Side-chain swaps in a nanobody against a Rheinheimera AraC family regulator

The starting design was a nanobody (VHH) that sat across several strands and neighbouring loops and helices of an AraC family transcriptional regulator from Rheinheimera. All structures and outcomes described here came from computation, and none from experiment.

Target sequence: MNHQIYLSHGCAVLKSVSLHTDVHAHLAHQWTFSLDAKPFSLWLDEHWQQATEIFIPSQRPHQFAEQSGLFLTVLIDADCTVQYQTQLQHLLQRHIAGGSSSDLSGFLQALTALRQISDNRIRQVLALIETAQTESDCSANSLAGKVALSPGRFLHLFKAQTGVPLRKYLRWQKLLRVFRALAAPNPPAFTELALQAGFYDAAHLANEIRQSFGLALSDIVHNSQFFQDNLPQIR

Starting design: QVQLVESGGGLVQPRGSLRLSCAASGFTSSILSMSWYRQAPGKEREMVSTIIIVIDDKNYSDSVKGRFTISRDNAKNTVYLHMNSLKPEDTAVYYCNAQAFGENPWGQGTQVTVSS

The two are predicted to dock like this:
Amino acid sequence: MNHQIYLSHGCAVLKSVSLHTDVHAHLAHQWTFSLDAKPFSLWLDEHWQQATEIFIPSQRPHQFAEQSGLFLTVLIDADCTVQYQTQLQHLLQRHIAGGSSSDLSGFLQALTALRQISDNRIRQVLALIETAQTESDCSANSLAGKVALSPGRFLHLFKAQTGVPLRKYLRWQKLLRVFRALAAPNPPAFTELALQAGFYDAAHLANEIRQSFGLALSDIVHNSQFFQDNLPQIR
Amino acid sequence: QVQLVESGGGLVQPRGSLRLSCAASGFTSSILSMSWYRQAPGKEREMVSTIIIVIDDKNYSDSVKGRFTISRDNAKNTVYLHMNSLKPEDTAVYYCNAQAFGENPWGQGTQVTVSS
């Protein structure tokens, strides 16, 4: 088993024994650490480099070279922090200054402090999206109507408040629904999983996984173990 | 200032036991993992055991699996390496390492000698 994936609201933590991906980008911010002191190679900022610790901001294209080891990856949802990436990094460093004993709880509390959406209408929309069961509930027209805005004004406000276009945010939320279903005791087959999460079919889901993570869906499912509710909730 | 202080090394007979301690202080960010490494004379430093604190996950090299146990003091940034069934090939300087955001310091090491 290559990956152990711990899912929580707003973040995921992955333990891995190998790294190897195609070039990809995803909405989440990412930290990746080597925990066996051996540097890993990655393509980032248009060149190959070596690191034992790397921060990859949301939507930044990257690729990991094939490497065995012990790795820790932290993924943080970027729905409230894309425009504040430098602030996120500084806030996390300042939050834990003072040598407090760290655990996942304290780390996740620092992350929730960065989710600062100032517009109540956008907060309402984000809550609706998180609880939505179908894509039709999340159309620009439907969401704009729920907060009494034209679709054009709504899309502009959504991007201004969250830092990401609605379409990219919704695509990411579909992927998160897939991973949550995989963490359930009896996950459905790929075709049912794709439809339940709002993808057209299993091929559509597989393409989105490869674009977002640089991996085949079957590789993730067969080589990963998923855990949910082992982490504190993030608001 | 960031410090890792190892203790508990010494001379021990084969099949004996030792407990190493590593106390961490002065970190400015949360510690994500703490690890034990060892380096025998003429050999490369190798990972012995790692505890990934954020997910409470323990990892061991194949050479020590079943004989060594890593543990953590829940109230402190202190980890232990409980070494049982010691062999002459376990003779090395044992180093503590910690990973935090932007901080990856090493301790000075503690000598473990298993007489043959």
């Amino acid at each position: 088993m290559n990956h152990q994936i711990y899912l929580s609201h707003g973040c995921a933590v992955l333990k891995s024994v190998s790294l190897h991906t195609d070039v990809h980008a995803h909405l989440a911010h990412q930290w990746t650490f080597s925990l066996d002191a051996k540097p890993f190679s990655l393509w980032l900022d248009e060149h190959w480099q070596q690191a034992t610790e790397i921060f990859i901001p949301s939507q930044r294209p990257h690729q990991f070279a094939e490497q065995s080891g012990l790795f820790l990856t932290v993924l943080i949802d970027a729905d409230c922090t894309v425009q504040y990436q430098t602030q996120l990094q500084h806030l996390l460093q300042r939050h834990i200054a003072g040598g407090s004993s760290s655990d996942l709880s304290g780390f996740l509390q620092a992350l929730t402090a960065l989710r600062q959406i100032s517009d109540n209408r956008i907060r309402q929309v984000l809550a609706l999206i998180e609880t939505a069961q179908t894509e039709s509930d999340c159309s620009a027209n439907s969401l704009a109507g729920k907060v009494a805005l034209s679709p054009g004004r709504f899309l502009h406000l959504f991007k201004a408040q969250t830092g990401v276009p609605l379409r990219k945010y919704l695509r990411w939320q579909k992927l998160l629904r897939v991973f949550r279903a995989l963490a359930a005791p009896n996950p459905p087959a790929f075709t049912e999983l794709a439809l339940q999460a709002g993808f057209y079919d299993a091929a559509h889901l597989a393409n989105e996984i490869r674009q977002s993570f640089g991996l085949a869906l079957s590789d993730i499912v067969h080589n990963s173990q998923f855990f949910q509710d082992n982490l504190p909730q993030i608001r | 200032q960031v410090q890792l202080v190892e203790s508990g090394g010494g001379l021990v007979q084969p099949r004996g036991s030792l407990r190493l301690s590593c106390a961490a202080s002065g970190f400015t960010s949360s510690i994500l993992s703490m690890s034990w490494y060892r380096q025998a004379p003429g050999k490369e430093r190798e990972m012995v055991s790692t505890i990934i604190i954020v997910i409470d996950d323990k990892n061991y090299s194949d050479s020590v699996k079943g004989r060594f146990t890593i543990s953590r003091d829940n109230a402190k940034n202190t980890v232990y390496l409980h070494m049982n069934s010691l062999k002459p090939e376990d003779t090395a300087v044992y180093y503590c390492n910690a990973q935090a955001f932007g901080e990856n310091p090493w301790g000075q090491g503690t000598q473990v000698t298993v007489s043959s």

Residues were numbered sequentially along each chain, without an antibody scheme. In the binder's CDR1, Ser29 and Ser30 lay against target Ile96, Leu32 against Phe33 and Leu72, and Ser33 against Leu35. Framework Tyr37 hydrogen-bonded to the target backbone from Leu35 to Ala37. In CDR2, Ile52 packed against target Lys15, Leu35 and Leu72, and Ile55 against Tyr6 and Val13, while Asp57 and Asn59 made polar contacts with Lys15. In CDR3, Gln99 and Gly102 hydrogen-bonded to target Glu53, and Phe101 sat among the target's Trp31, Phe33 and Phe107. Each design was made from the best so far, called the template.

1. S30R/I55L/F101G lowered predicted affinity. No reliable pose emerged, so only the template's contacts offered clues. Glycine removed the ring that had met target Trp31, Phe33 and Phe107, a plausible cost, although the swaps beside target Ile96 and Tyr6 may also have contributed.

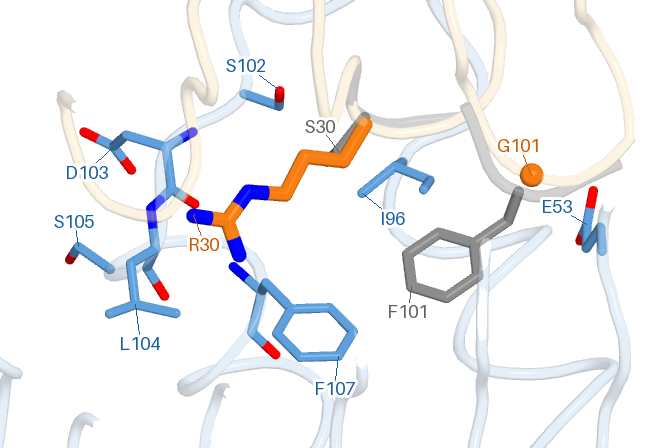
F101G and S30R are overlaid on the template's pose, with old side chains gray, new ones orange and target residues, including Glu53, Ile96 and Phe107, blue. Throughout, dashed lines are the polar contacts of just the one model drawn; only those that persist from model to model count as bonds in the text.

2. With I31Q/S33W/N59W, the modelled interaction got much weaker. Binder Ile31 had no steady partner, but Ser33 had rested on target Leu35, and Asn59 had hydrogen-bonded to target Lys15. Two bulky tryptophans may have crowded these sites and cost the bond, though their placement was uncertain.

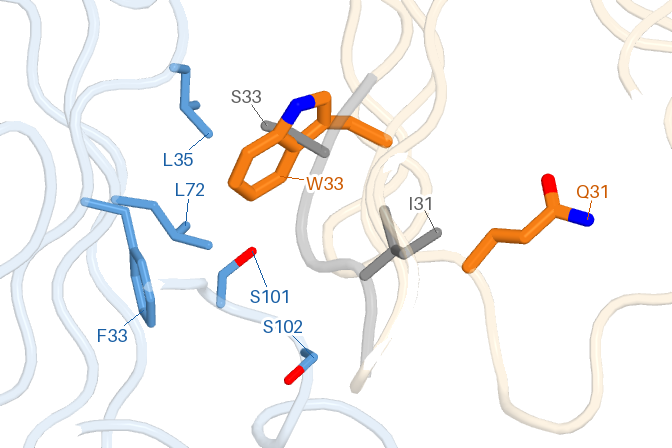
S33W and I31Q are shown with target Phe33, Leu35 and Leu72.

3. S33R/D57L/G102K made predicted affinity fall sharply. Leucine could not keep the salt bridge from binder Asp57 to target Lys15, and replacing the flexible Gly102 may have disturbed its backbone hydrogen bond to target Glu53. Without a dependable pose, neither idea could be checked.

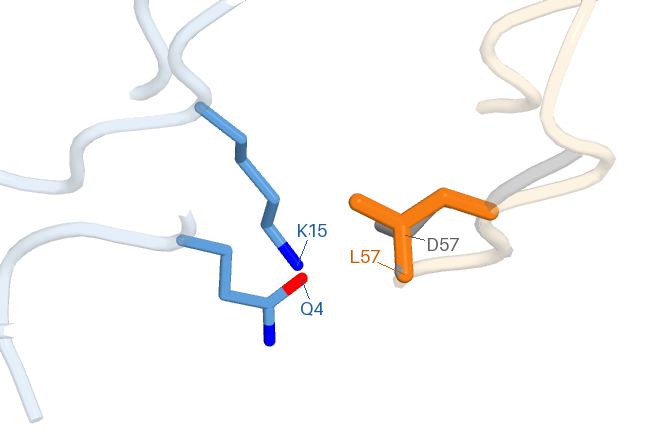
D57L is overlaid on the template's pose near target Gln4 and Lys15.

4. For S30R/I55L/G102S, predicted affinity decreased greatly. The old residues had contacted target Ile96, Tyr6, Val13 and Glu53, and the new ones could not be placed with confidence. A long, charged arginine may have been a poor neighbour for Ile96, here as in design 1, but it was never tested alone.

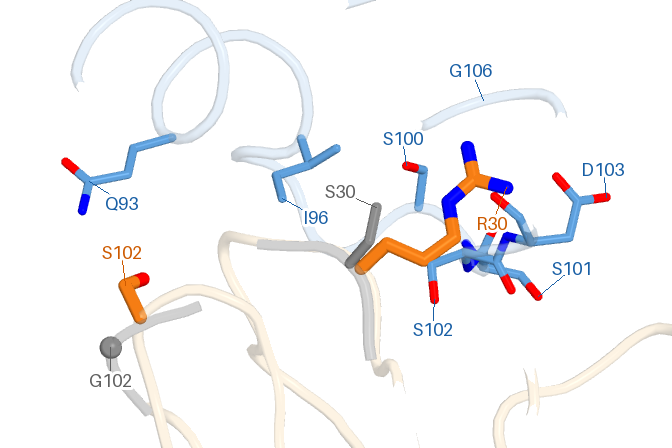
S30R and G102S appear on the template's pose with target Gln93, Ile96 and Asp103.

5. With Q99R/G102S/N104F, predicted affinity rose. The pose shifted, and binder Arg99 formed a salt bridge with target Glu53, where glutamine had made a hydrogen bond. It also hydrogen-bonded to target Thr52 and to the backbones of Ser34 and Thr52. Binder Phe104 packed against target Leu35, Ala37 and Thr52, whereas asparagine had lacked a steady partner. Arginine's reach and the ring's broad nonpolar face probably outweighed the losses: binder position 102 let go of Glu53, Tyr37 lost its bond to Leu35, and Ile52 left Leu72. The three swaps were carried forward together as the new template.

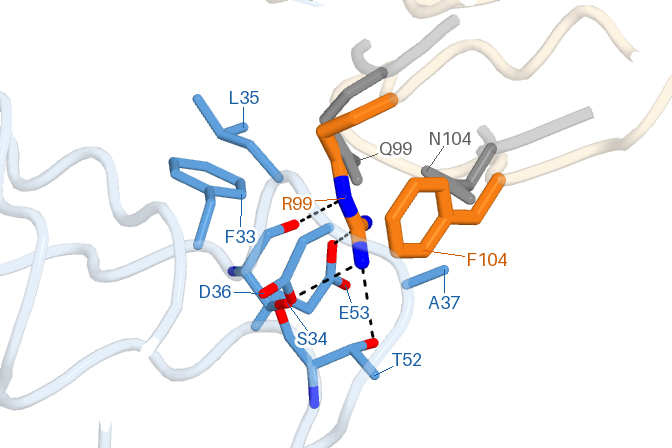
Q99R and N104F are shown with target Ser34, Leu35, Ala37, Thr52 and Glu53.

6. F27V/I52E/F104H weakened the modelled interaction severely, and no trustworthy pose was found. Binder Ile52 had lain against target Lys15, Leu35 and Leu70, where burying a carboxylate may have cost more than the lysine could repay. Histidine also made the contact at binder position 104 more polar. Phe27 had made no steady contact.

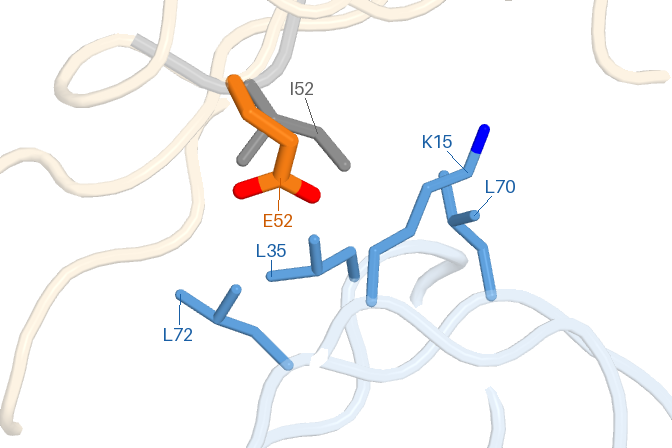
I52E is laid onto the template's pose among target Lys15, Leu35, Leu70 and Leu72.

7. After S29I/I55P/D57E, predicted affinity fell steeply. Proline may have bent the loop that held binder Ile55 against target Tyr6 and Val13. Glutamate kept the charge of Asp57, but its extra length may have misaligned the salt bridge to target Lys15. The pose was too uncertain to tell.

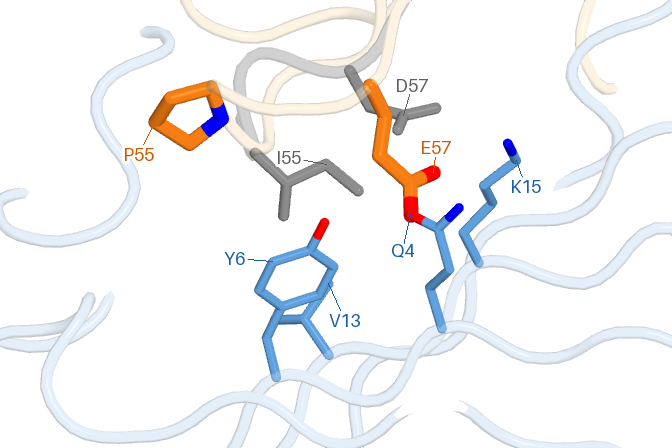
I55P and D57E are overlaid on the template's pose beside target Tyr6, Val13 and Lys15.

8. L32H/I53L/V54H brought a large decrease in predicted affinity, with no settled pose. Binder Leu32 and Val54 had both packed against target Leu72, and Leu32 against Phe33 as well, while Ile53 had no steady partner. Polar histidines probably suited this greasy patch poorly.

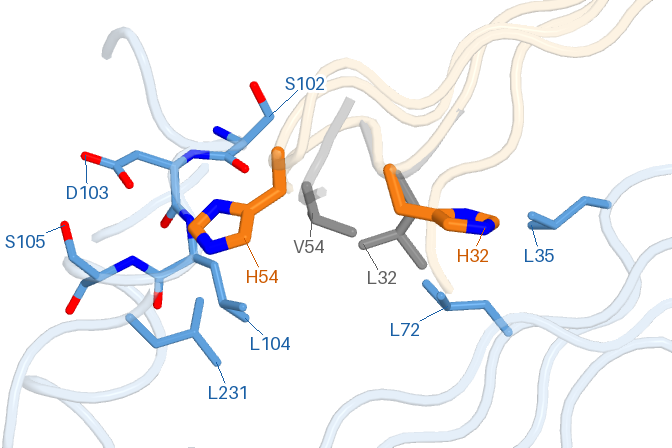
V54H and L32H appear on the template's pose with target Leu35, Leu72 and Leu104.

9. V54I/I55L/A100G made the modelled interaction stronger. Binder Ile54, one carbon larger than valine, kept target Leu72 and also reached Asp103 and Leu104. Binder Leu55 kept target Tyr6 and traded Val13 for Leu104. Gly100 only grazed target Phe33, Phe104 gained target Ser34, and Arg99 lost its salt bridge to target Glu53. Fuller hydrophobic packing around Leu104 was a likely reason for the gain, but no swap was isolated, and I55L had also appeared in designs 1 and 4. This design became the template.

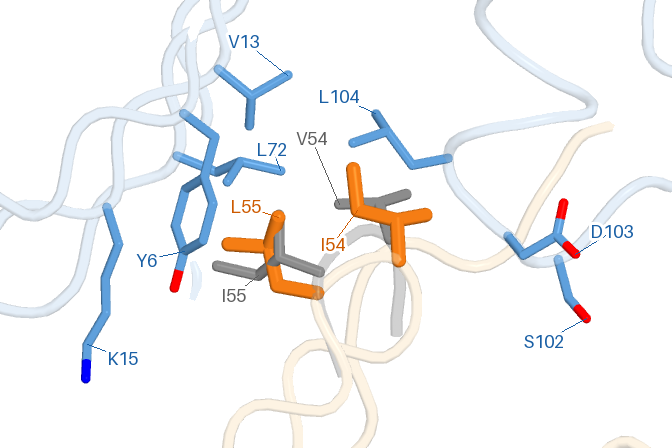
V54I and I55L are shown with target Tyr6, Val13, Leu72, Asp103 and Leu104.

10. With I54V/R99Y/S102T, predicted affinity fell far below the template's. The binder could not be placed reliably. Returning to valine presumably gave up the reach to target Asp103 and Leu104, and a rigid tyrosine was unlikely to reproduce the hydrogen bonds from Arg99 to target Thr52. Binder Ser102 had only brushed target Gln93.

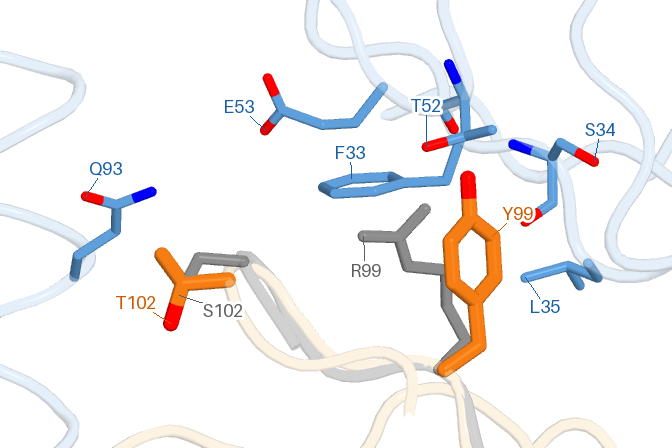
R99Y and S102T are laid onto the template's pose near target Thr52, Glu53 and Gln93.

11. S29M/R99V/F101L decreased predicted affinity. Binder Val99 packed against target Leu35 and Ala37, but the hydrogen bonds to Thr52 were gone. Binder Leu101 kept target Phe33 while exchanging Trp31, Ile96 and Phe107 for Gln89 and Leu92, and Met29 hardly met the target. Although binder Ser33 gained a bond to the backbone of target Leu35, it apparently did not offset the lost polar and aromatic contacts.

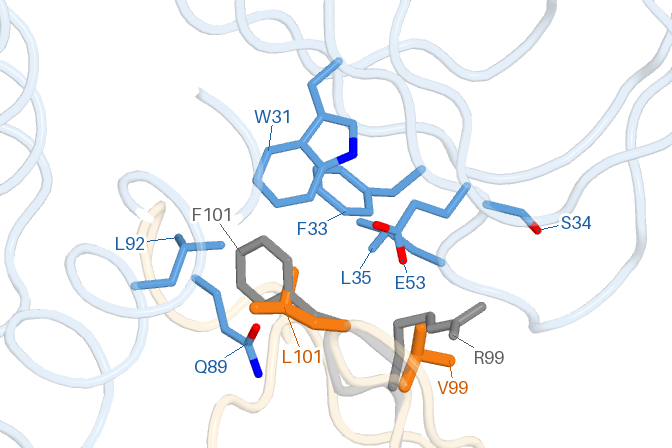
F101L and R99V are shown with target Trp31, Phe33, Leu35 and Leu92, the old binder laid onto the new pose.

12. Under I54L/R99H/F101H, the modelled interaction became far weaker. In a shifted pose, binder His101 touched only target Gln89, having left the aromatic cluster entirely. His99 bonded to the backbone of target Ser34 instead of Thr52, and Leu54 met target Leu104 and Phe107 but left Leu72 and Asp103. Losing the aromatic packing was probably part of the cost, since histidine is smaller and more polar than phenylalanine.

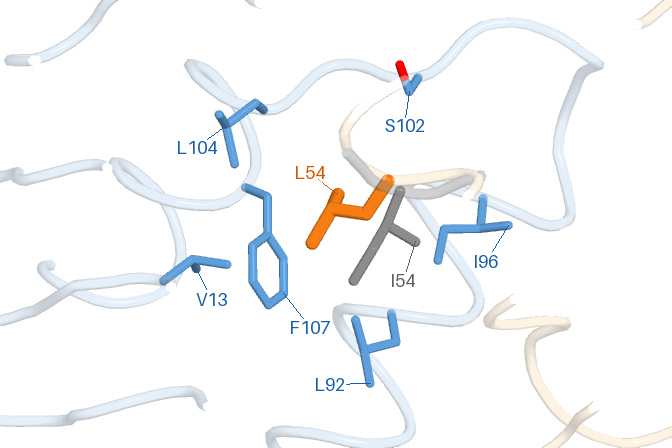
I54L is shown near target Leu104 and Phe107, with the old binder laid onto the new pose.

13. For S29Y/I53S/F101M, predicted affinity fell. Binder Met101 kept target Trp31 and Phe33 but traded Ile96 and Phe107 for Leu92 and Gln93, suggesting that a flexible chain only partly replaced the ring. Tyr29 packed against target Gln93, while Ser53 lost isoleucine's contact with target Ser102. Elsewhere, binder Leu32 left target Leu72 and Arg99 lost a hydrogen bond to Thr52.

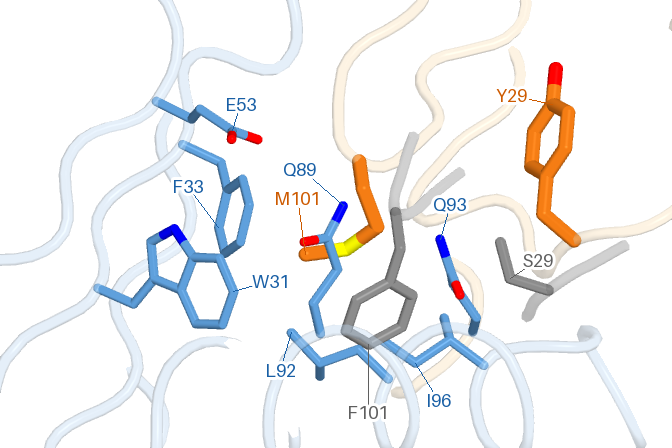
F101M and S29Y appear with target Trp31, Phe33, Leu92, Gln93 and Ile96.

14. S30L/S33W/F104V reduced predicted affinity greatly. The pose moved, with binder Leu30 reaching target Ser102, Asp103 and Phe107, Trp33 adding target Leu72, and Arg99 regaining its salt bridge to Glu53. However, the smaller Val104 made no steady contact, and Tyr37 lost its hold on target Asp36. The new contacts seemingly could not make up for the loosened grip on that target loop.

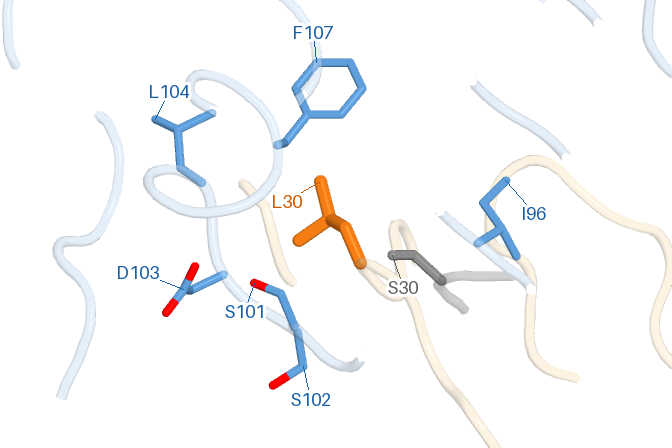
S30L is shown with target Ile96, Ser102, Asp103 and Phe107.

15. I53M/L55Q/S102Y left the modelled interaction much weaker and the pose unresolved. Glutamine put a polar amide where binder Leu55 had met target Tyr6 and Leu104, a likely mismatch. Methionine replaced a residue resting on target Ser102, and tyrosine added bulk near target Gln93, with unknown effects.

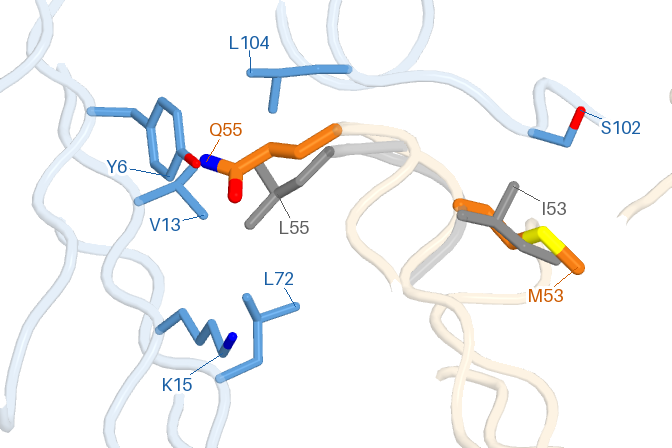
L55Q and I53M are overlaid on the template's pose with target Tyr6, Ser102 and Leu104.

16. With L32D/T50K/F101M, predicted affinity decreased sharply, and no credible pose remained. Charges arrived where binder Leu32 had met target Phe33 and Leu72 and where Thr50 had met Leu70. F101M had accompanied a milder loss in design 13, hinting that charges on this nonpolar surface added to the cost.

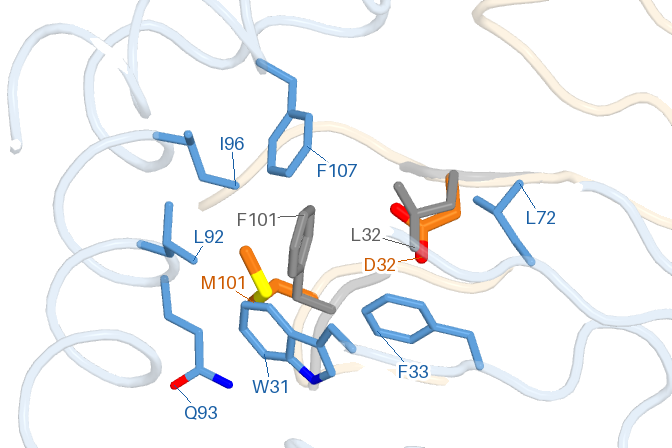
F101M and L32D appear on the template's pose with target Trp31, Phe33, Leu72 and Phe107.

17. S29K/S35L/L55Y produced a steep fall in predicted affinity. Binder Ser29 had only skimmed target Gln93 and Ala97, and binder Ser35 had been just within reach of target Leu35. Larger residues there, or tyrosine against target Tyr6 and Leu104, may not have fitted, but the uncertain pose left the cause open.

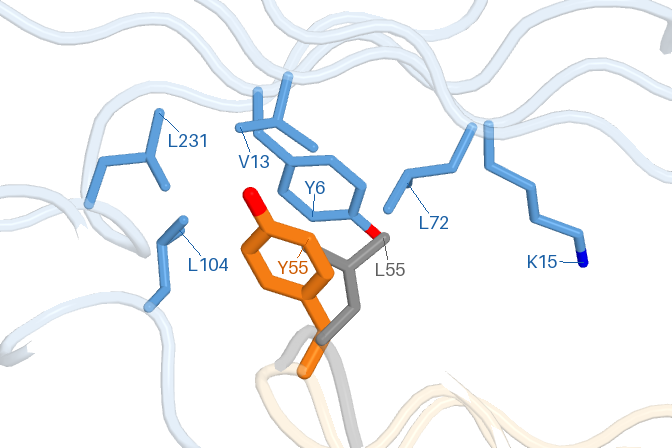
L55Y is laid onto the template's pose near target Tyr6, Val13 and Leu104.

The best overall was design 9, which carried V54I/I55L/Q99R/A100G/G102S/N104F relative to the start. Its predicted affinity was far higher than the starting design's, and its interface was modelled with moderate confidence.

Final design: QVQLVESGGGLVQPRGSLRLSCAASGFTSSILSMSWYRQAPGKEREMVSTIIIILDDKNYSDSVKGRFTISRDNAKNTVYLHMNSLKPEDTAVYYCNARGFSEFPWGQGTQVTVSS

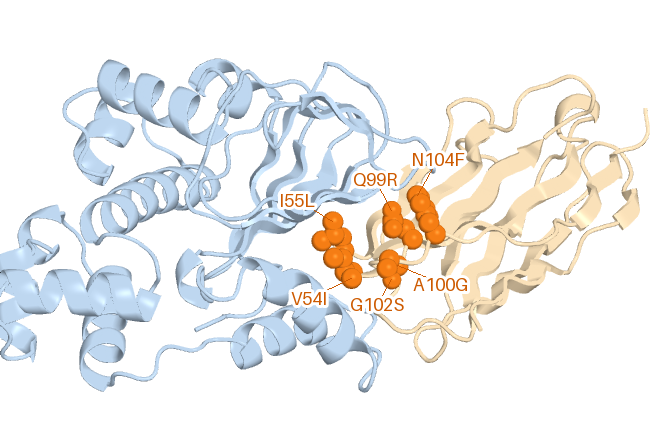
The whole final complex is shown with the target pale blue, the binder pale orange and side chains that differ from the start as orange spheres.

Against this target, the predictions favored a largely hydrophobic interface with a few polar anchors. They favored phenylalanine at binder position 101, against target Trp31, Phe33, Ile96 and Phe107, and at position 104, against target Ser34, Leu35, Ala37 and Thr52. Aliphatic binder residues Leu32, Ile52, Ile54 and Leu55 suited the surface around target Leu72, Leu104 and Tyr6. The anchors were binder Arg99 bonding to target Thr52, Tyr37 to the backbone of Asp36, and Asp57 and Asn59 to Lys15.

The predictions disfavored designs with charged or polar residues at binder positions 32, 52, 54 or 55, bulk in place of Ser33 or Ser30, or replacements for Asp57, Arg99, Phe101 or Phe104. Because the swaps always came in groups, these preferences were inferred from combinations and were not established for any single position.